Fitting a minibinder to a barstar domain protein

The surface in question is an acidic stretch of helix, bordered by a second helix and two loops. It belongs to a barstar (barnase inhibitor) domain-containing protein from Nitrospirota, and a 67-residue minibinder covers it with two helices of its own. Every structure and every verdict on binding here comes from computation, not measurement.

Target: MTSKSTPALTNYLESTKAPWTSLLLIAPEQRAESLVHPPTGLTLKIVKGRHCKTPATLFAEFARALEFPDYFGHNWDALEECLTDLEWLPAKGYILLITDAASVLSSDETEFETFLEILRDAGEAWGSGQAGMGARRATPFHVLFAVSERERATRAHWGMKDIRAEPNRTKTTRQRQPKPRPSRS

Starting binder: LEAEIRRIEEQLREVQRELRALAGQPGRGPEQRREFRRALKRKFQLNKELGQAVEALARAQRRRQGA

Structure prediction before any mutation:
Amino acid sequence: MTSKSTPALTNYLESTKAPWTSLLLIAPEQRAESLVHPPTGLTLKIVKGRHCKTPATLFAEFARALEFPDYFGHNWDALEECLTDLEWLPAKGYILLITDAASVLSSDETEFETFLEILRDAGEAWGSGQAGMGARRATPFHVLFAVSERERATRAHWGMKDIRAEPNRTKTTRQRQPKPRPSRS
Amino acid sequence: LEAEIRRIEEQLREVQRELRALAGQPGRGPEQRREFRRALKRKFQLNKELGQAVEALARAQRRRQGA
């Protein structure tokens, strides 16, 4: 099974280092699901951001997408416990792709910050070999928030950096500001 | 050694049961969230200690084989 993601995105998704959350910038005509292919051994789960507008609907969508067990209590603590467990989804690493991410908790910035803290804490636990059960090695855990440039602007503070699904290549030696770096092609 | 590893594994099972019980309760206030977070940090610390103990055992076994 061959990954179709760019080398830069693949390297990021395989990393066991921060950052754990990133904005995936997509063109308006693109589908985020078609741009992210998990490297061998990593599991990709699609979280539908349109179903995450409130905490209650976010908990339900995560339970669906990540197949949380019946004991899931539908609260922030329960979300953090399940994200740092995942024994029912054994993998060498985890990728959560949140589509339509501008919709996530769109009316409550405090809840959005709580959500980000939980995701970052989960990533740190996996990346340091502290999540799951038993003796662990460092495990990749990344959450991609898929947005267009226009959608990116709808939230004043995302609290994370951008990553592009496709390489930013200069087709010709055009004068731009600043001067482009040498090609990596 | 192996006894320390088994003790840590038992403690991990205990804290995991505690976490699942705490996370499943409705009506989470600040005190309940603090209790949950303390238990979660204890789980993470136990996993770290387990990894260190497993590595130490592997090194001790190599030294005995190399002697």
């Amino acid at each position: 099974m061959t990954s179709k993601s760019t080398p830069a995105l693949t390297n990021y998704l395989e990393s066991t280092k921060a950052p754990w959350t990133s904005l995936l910038l997509i063109a308006p005509e693109q589908r985020a699901e078609s741009l992210v292919h998990p490297p061998t051994g990593l599991t990709l789960k699609i979280v539908k951001g349109r179903h995450c507008k409130t905490p209650a609907t976010l908990f339900a969508e995560f339970a669906r997408a990540l197949e949380f067990p019946d004991y899931f209590g539908h609260n922030w603590d329960a979300l953090e416990e399940c994200l740092t467990d995942l024994e029912w989804l054994p993998a060498k690493g985890y990728i959560l792709l949140i589509t339509d991410a501008a919709s996530v908790l769109s009316s409550d910035e405090t809840e959005f910050e709580t959500f980000l803290e939980i995701l970052r804490d989960a990533g740190e636990a996996w990346g340091s070999g502290q999540a799951g059960m038993g003796a662990r090695r460092a495990t990749p855990f990344h959450v991609l928030f898929a947005v267009s440039e226009r959608e990116r602007a709808t939230r004043a503070h995302w609290g994370m950096k951008d990553i592009r699904a496709e390489p930013n290549r200069t087709k010709t030696t055009r004068q731009r500001q600043p001067k482009p770096r040498p090609s990596r092609s | 050694l192996e006894a320390e590893i088994r003790r840590i594994e038992e403690q991990l099972r205990e804290v995991q049961r505690e976490l699942r019980a705490l996370a499943g309760q409705p009506g989470r206030g600040p005190e309940q969230r603090r209790e949950f977070r303390r238990a979660l940090k204890r789980k993470f610390q136990l996993n770290k200690e387990l990894g260190q103990a497993v590595e130490a055992l592997a090194r001790a076994q190599r030294r005995r084989q190399g002697a």

The target's acidic helix carries D77, E80, E81 and D85. One loop supplies Y71 and N75, and the other Q130 through A135. Each mutant is made from and compared with the current lead, initially the starting binder.

1. Q: Binder L40, in helix 2, rests against target E80. What does L40→G do? A: It is predicted to impair binding and is dropped. No reliable pose emerges, but glycine plausibly costs both side-chain packing and helix stability.

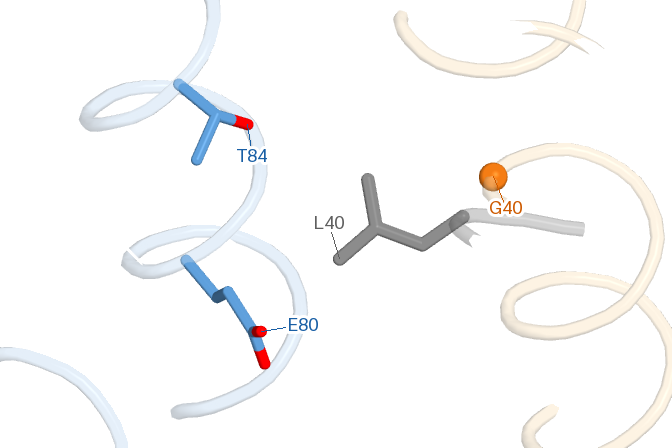
L40→G near target E80 and T84, with the old side chain gray, the new one orange and target residues blue. Here and below, any dashes link polar atoms that lie close in one sampled model; a bond that most other predictions lack is treated as absent in the text.

2. Q: Binder V54, further along helix 2, grazes target A135. How does V54→Q fare? A: The replacement is predicted to be neutral, so the lead stands. Glutamine only brushes target G134 and A135, probably too lightly to matter.

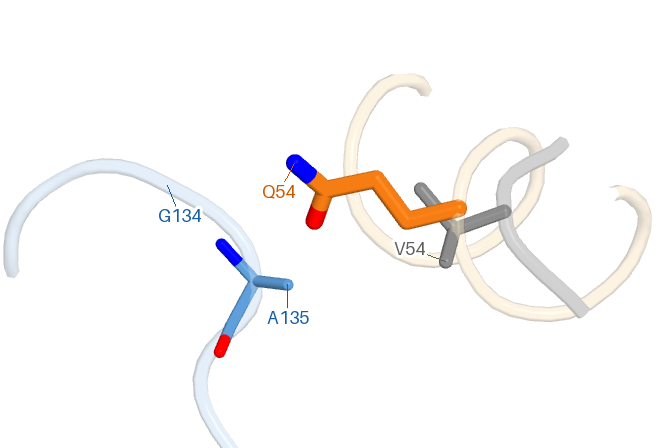
V54→Q beside target G134 and A135.

3. Q: Binder A23, in helix 1, sits against target A78 and makes a backbone hydrogen bond to N75. What follows from A23→K? A: The mutant ranks far lower and is discarded. It has no dependable pose, perhaps because lysine is too long for such a close approach.

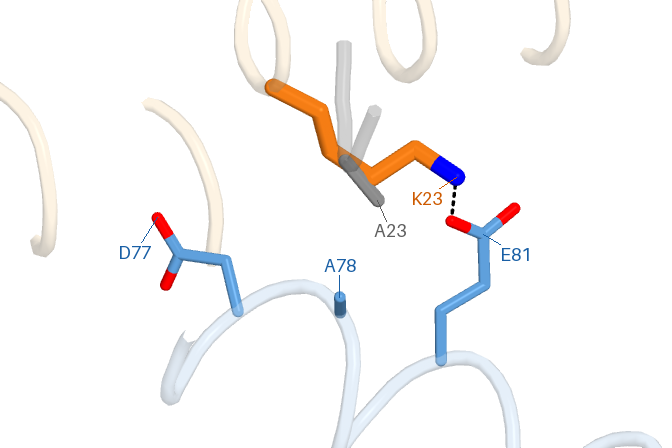
A23→K with target D77, A78 and E81.

4. Q: Binder L50, in helix 2, lies on target G134 and A135. What about L50→F? A: It is predicted to be tolerated, without displacing the lead. Phenylalanine covers the same residues, suggesting that this loop accepts either hydrophobic shape.

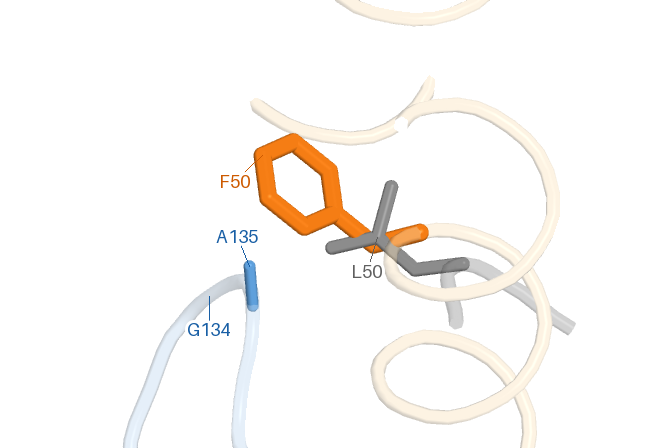
L50→F next to target G134 and A135.

5. Q: Binder A23 meets target N75 and A78, binder F44 in helix 2 lies against T84, A125 and Q130, and binder V54 skims A135. What do A23→E, F44→Y and V54→L do together? A: The set is predicted to be damaging and is not kept. No pose is convincing. Glutamate near an acidic helix may be repelled, but the blame cannot be assigned to one replacement.

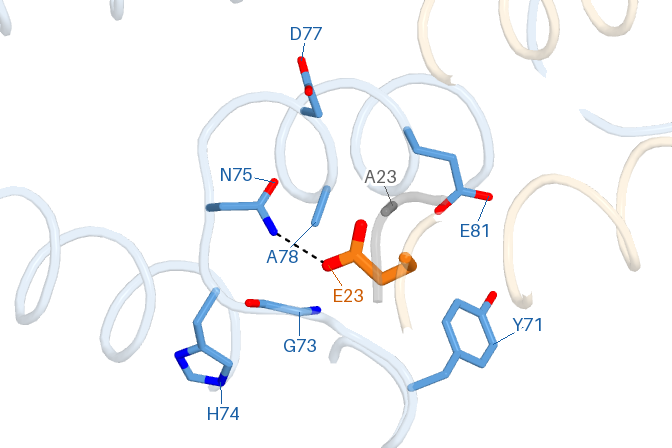
A23→E among target residues including Y71, N75, D77, A78 and E81.

6. Q: Binder A23 adjoins target N75 and A78. In binder helix 2, F36 covers target D77 and E81, while N47 hydrogen-bonds to the target backbone at Q130 and G132. How do A23→L, F36→Q and N47→H fare? A: They rank far lower, leaving the lead unchanged. Without a trustworthy pose, crowding, lost aromatic packing and broken hydrogen bonds all remain possible causes.

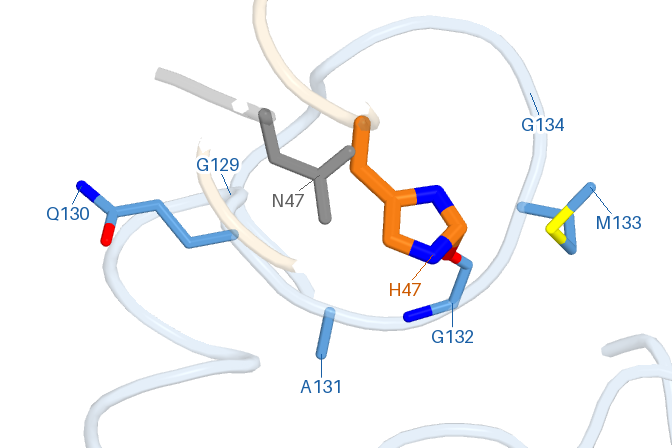
N47→H alongside target residues G129 through G134.

7. Q: Binder L12, in helix 1, only just reaches target M133 and G134. What does L12→V do? A: It is predicted to improve binding, and this mutant becomes the current lead. Valine settles against target M133, so its compact, branched shape may fit the methionine better.

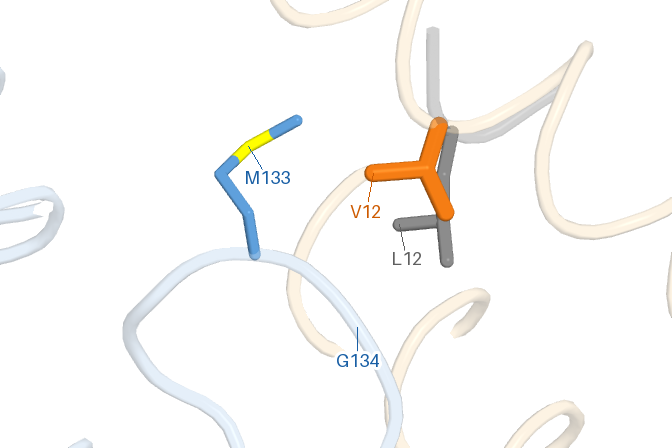
L12→V near target M133 and G134.

8. Q: Binder R28, in the loop between the helices, forms a salt bridge with target D77. What comes of R28→Q? A: The replacement is predicted to be advantageous and joins V12 in the lead. Glutamine gives up the salt bridge to lie against target N75 and hydrogen-bond to it. A snug neutral contact may be worth more here than a charge pair on a long, flexible side chain.

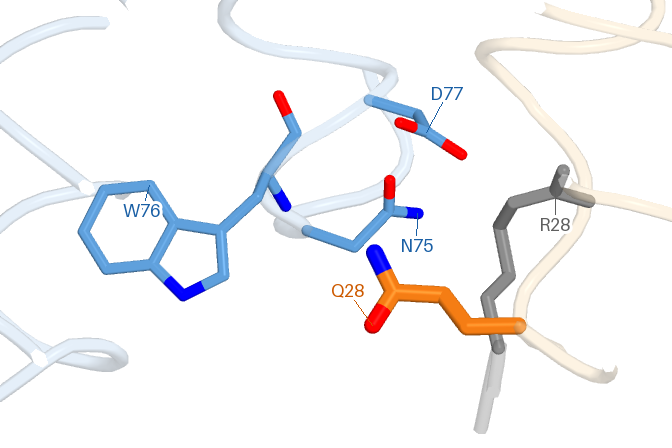
R28→Q with target N75, W76 and D77.

9. Q: In the current lead, binder R37 in helix 2 pairs with target E80. How does R37→K compare? A: It ranks about level, and the lead keeps arginine. Lysine makes the same salt bridge, so either positive group seems to serve.

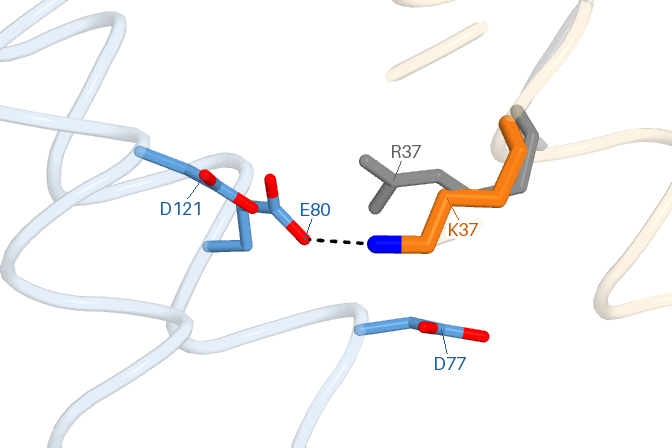
R37→K near target D77, E80 and D121.

10. Q: A67, the binder's last residue, has no lasting contact with the target. What does A67→Q change? A: The predicted effect is neutral, and the lead stays. Glutamine finds no steady partner either, presumably being too far from the interface.

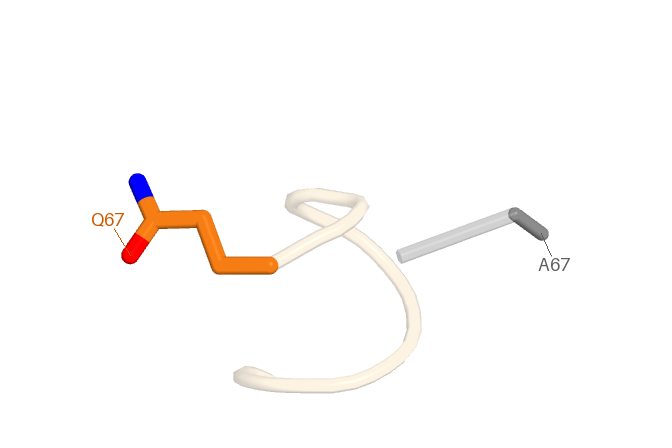
A67→Q, with the old binder laid onto the new pose and no target residue close enough to draw.

11. Q: Binder F44 spans target T84, A125 and Q130. What happens with F44→L? A: The mutant ranks lower and is set aside. Leucine keeps A125 and Q130 but misses T84, a loss that may matter in this version of the binder.

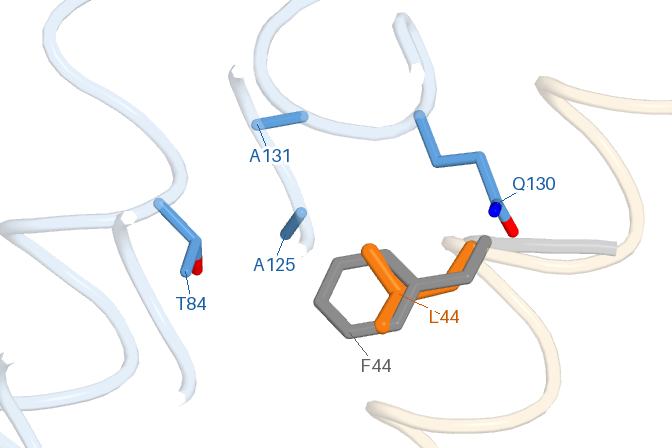
F44→L beside target T84, A125, Q130 and A131.

12. Q: Binder F36 lies across target D77 and E81. What is the effect of F36→I? A: It is predicted to be strongly deleterious and is rejected. Isoleucine retains only D77, and the wider interface shifts. Binder L19 and L40 pick up target E81, and binder G24 gains a backbone hydrogen bond with Y71. Meanwhile binder A23, Q25 and R37 lose their links to target E81, N75 and E80, respectively. The broad ring probably helps set how the helices sit.

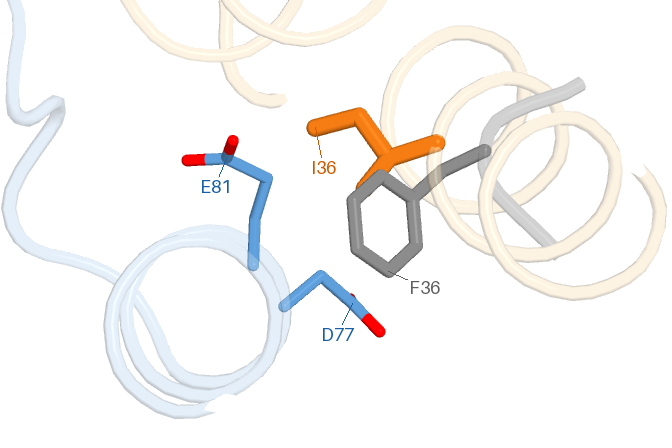
F36→I with target D77 and E81.

13. Q: Binder A23 now nestles against target Y71, A78 and E81, with a backbone hydrogen bond to G73. How does A23→K fare in this setting? A: It is predicted to impair binding severely, so alanine stays. Again no credible pose appears, consistent with too little room for lysine.

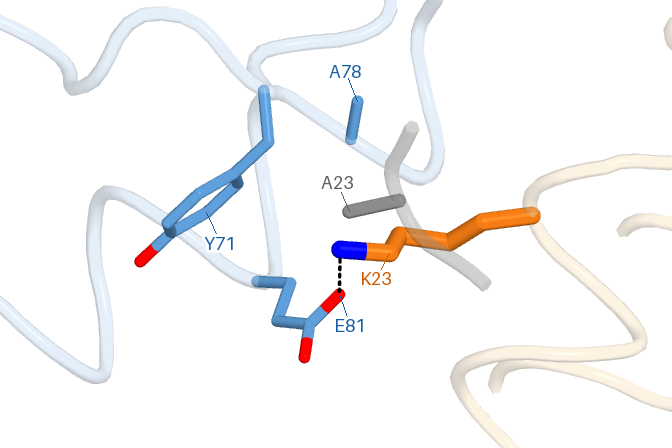
A23→K near target Y71, A78 and E81.

14. Q: Binder R20, in helix 1, leans on target Y71 and forms salt bridges with D85 and E87. Binder A23 meets target Y71, G73, A78 and E81, and binder L50 covers G134 and A135. What do R20→A, A23→I and L50→G do? A: This mutant ranks far lower and is abandoned. Isoleucine still touches target A78 and E81, but binder A20 and G50 hold nothing steadily. Binder Q16 also loses target D85 and M133, and binder Q25 loses N75. Trimming two contacting side chains while enlarging a third probably unsettles the fit, though their effects cannot be separated.

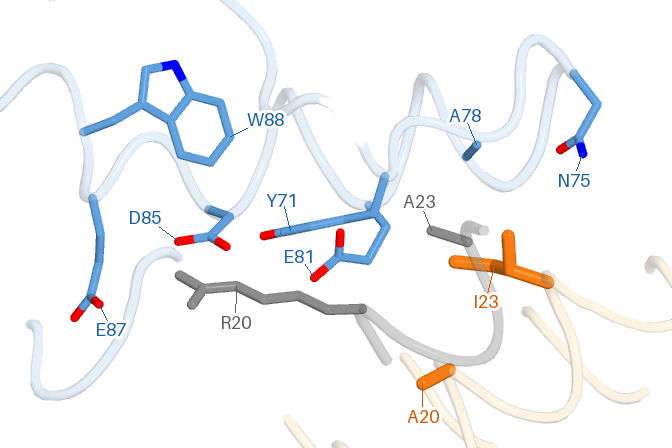
A23→I and R20→A among target residues including Y71, A78, E81, D85 and E87.

15. Q: Binder E55, in helix 2, makes no persistent target contact. What does the charge reversal E55→R do? A: It is predicted to be tolerated, and the lead is unchanged. Arginine also goes unpartnered, suggesting that positive charge adds little away from the target's acids.

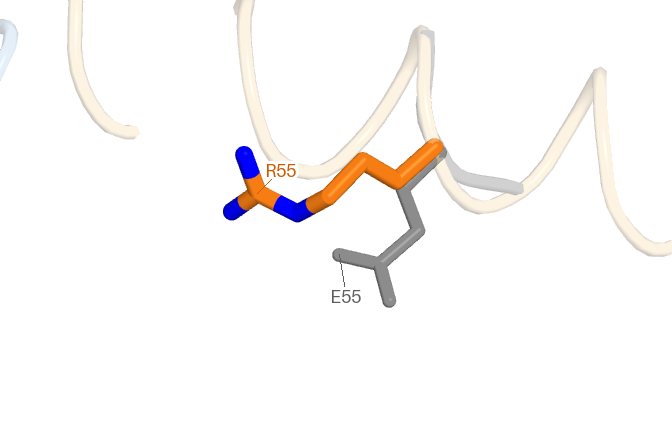
E55→R, with no target residue near enough to draw.

16. Q: Binder G24, at the end of helix 1, lightly brushes target Y71 and G73. What about G24→K? A: The replacement is predicted to be damaging, so glycine remains. Lysine rests on target Y71, but binder A23 loses contact with target E81. The extra bulk may nudge this end of the helix out of place.

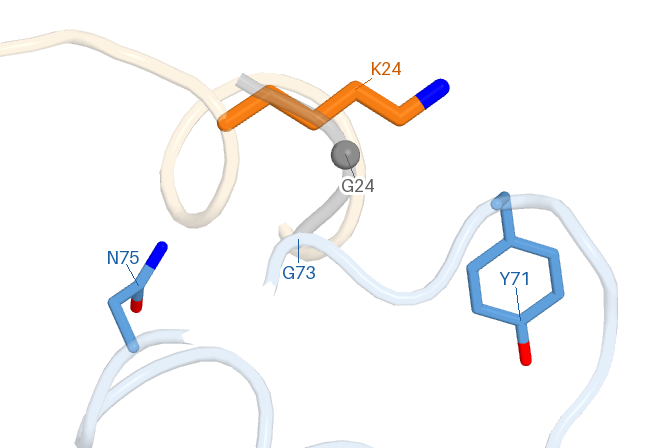
G24→K beside target Y71, G73 and N75.

17. Q: Binder L19, in helix 1, grazes target E81, binder R37 pairs with E80, and binder F44 covers T84, A125 and Q130. How do L19→V, R37→K and F44→L fare together? A: The combination is predicted to be beneficial, and all three enter the lead. V19 presses against target E81, K37 forms salt bridges with E80 and D121, and L44 touches A125 and Q130. Binder R20 gains a hydrogen bond to target Y71 plus packing and a salt bridge with E81, while binder A23 lets go of Y71, G73 and E81. Alone, R37→K ranks level and F44→L lower, so the gain may reflect a joint reseating of the helices. L19→V is untested by itself.

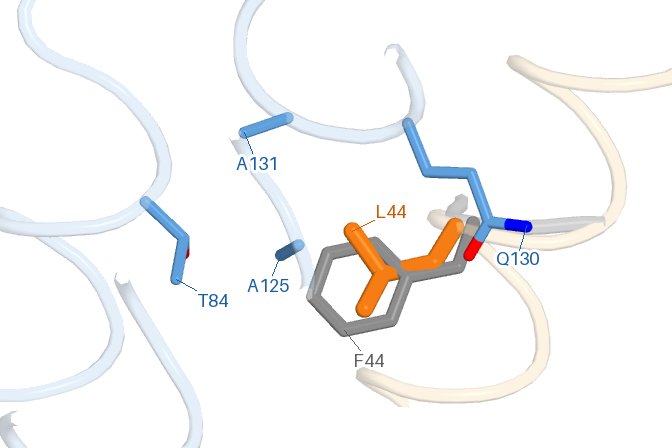
F44→L with target T84, A125, Q130 and A131.

18. Q: Binder R33, in helix 2, forms salt bridges with target D77 and E80 and touches I118. Binder K37 pairs with target E80 and D121, and binder L44 meets A125 and Q130. What follows from R33→L, K37→H and L44→N? A: They are predicted to be highly damaging, and the lead holds. No pose is reliable. Losing positive charge opposite the acids is a plausible cause, as is making position 44 polar.

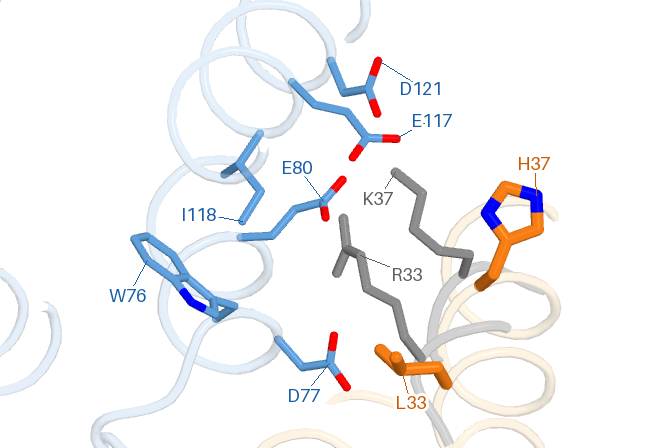
K37→H and R33→L, laid onto the earlier design's pose, near target W76, D77, E80, E117, I118 and D121.

The best design overall is mutant 17, which carries L12→V, L19→V, R28→Q, R37→K and F44→L. It ranks far higher than the starting binder, and its interface is predicted with confidence.

Final binder: LEAEIRRIEEQVREVQREVRALAGQPGQGPEQRREFKRALKRKLQLNKELGQAVEALARAQRRRQGA

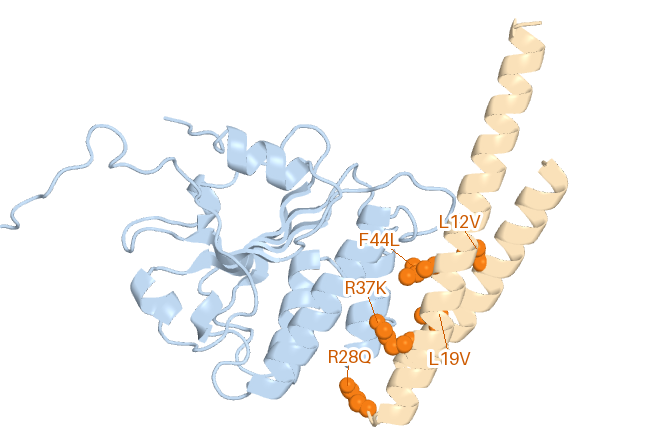
The final complex, with the target pale blue, the binder pale orange and side chains that differ from the start as orange spheres.

What does this target want from a binder? The predictions favor positive side chains placed directly opposite its acids: binder R20 at target E81 and D85, R33 at D77 and E80, and lysine or arginine at binder position 37 facing E80. They also favor packing across that same helix, through the binder's aromatic F36 and aliphatic L40.

Around this center, the favored binder has V12 against target M133 and a neutral, polar Q28 that touches target N75 and, in the final model, hydrogen-bonds to the W76 backbone. Binder Q16 and N47 add hydrogen bonds to target E81 and the Q130 loop, though neither is tested alone. Binder position 44 appears to suit a hydrophobic residue, with leucine favored only alongside V19 and K37. Positions 50, 54, 55 and 67 accept the single replacements tried, without predicted gain.

The predictions argue against removing the binder's F36 ring, cutting L40 to glycine or putting lysine at G24. Combinations that strip charge from R20, or from R33 and K37, also rank far lower. Every mutant that enlarges A23 ranks lower or far lower, so the predictions favor keeping the end of helix 1 small.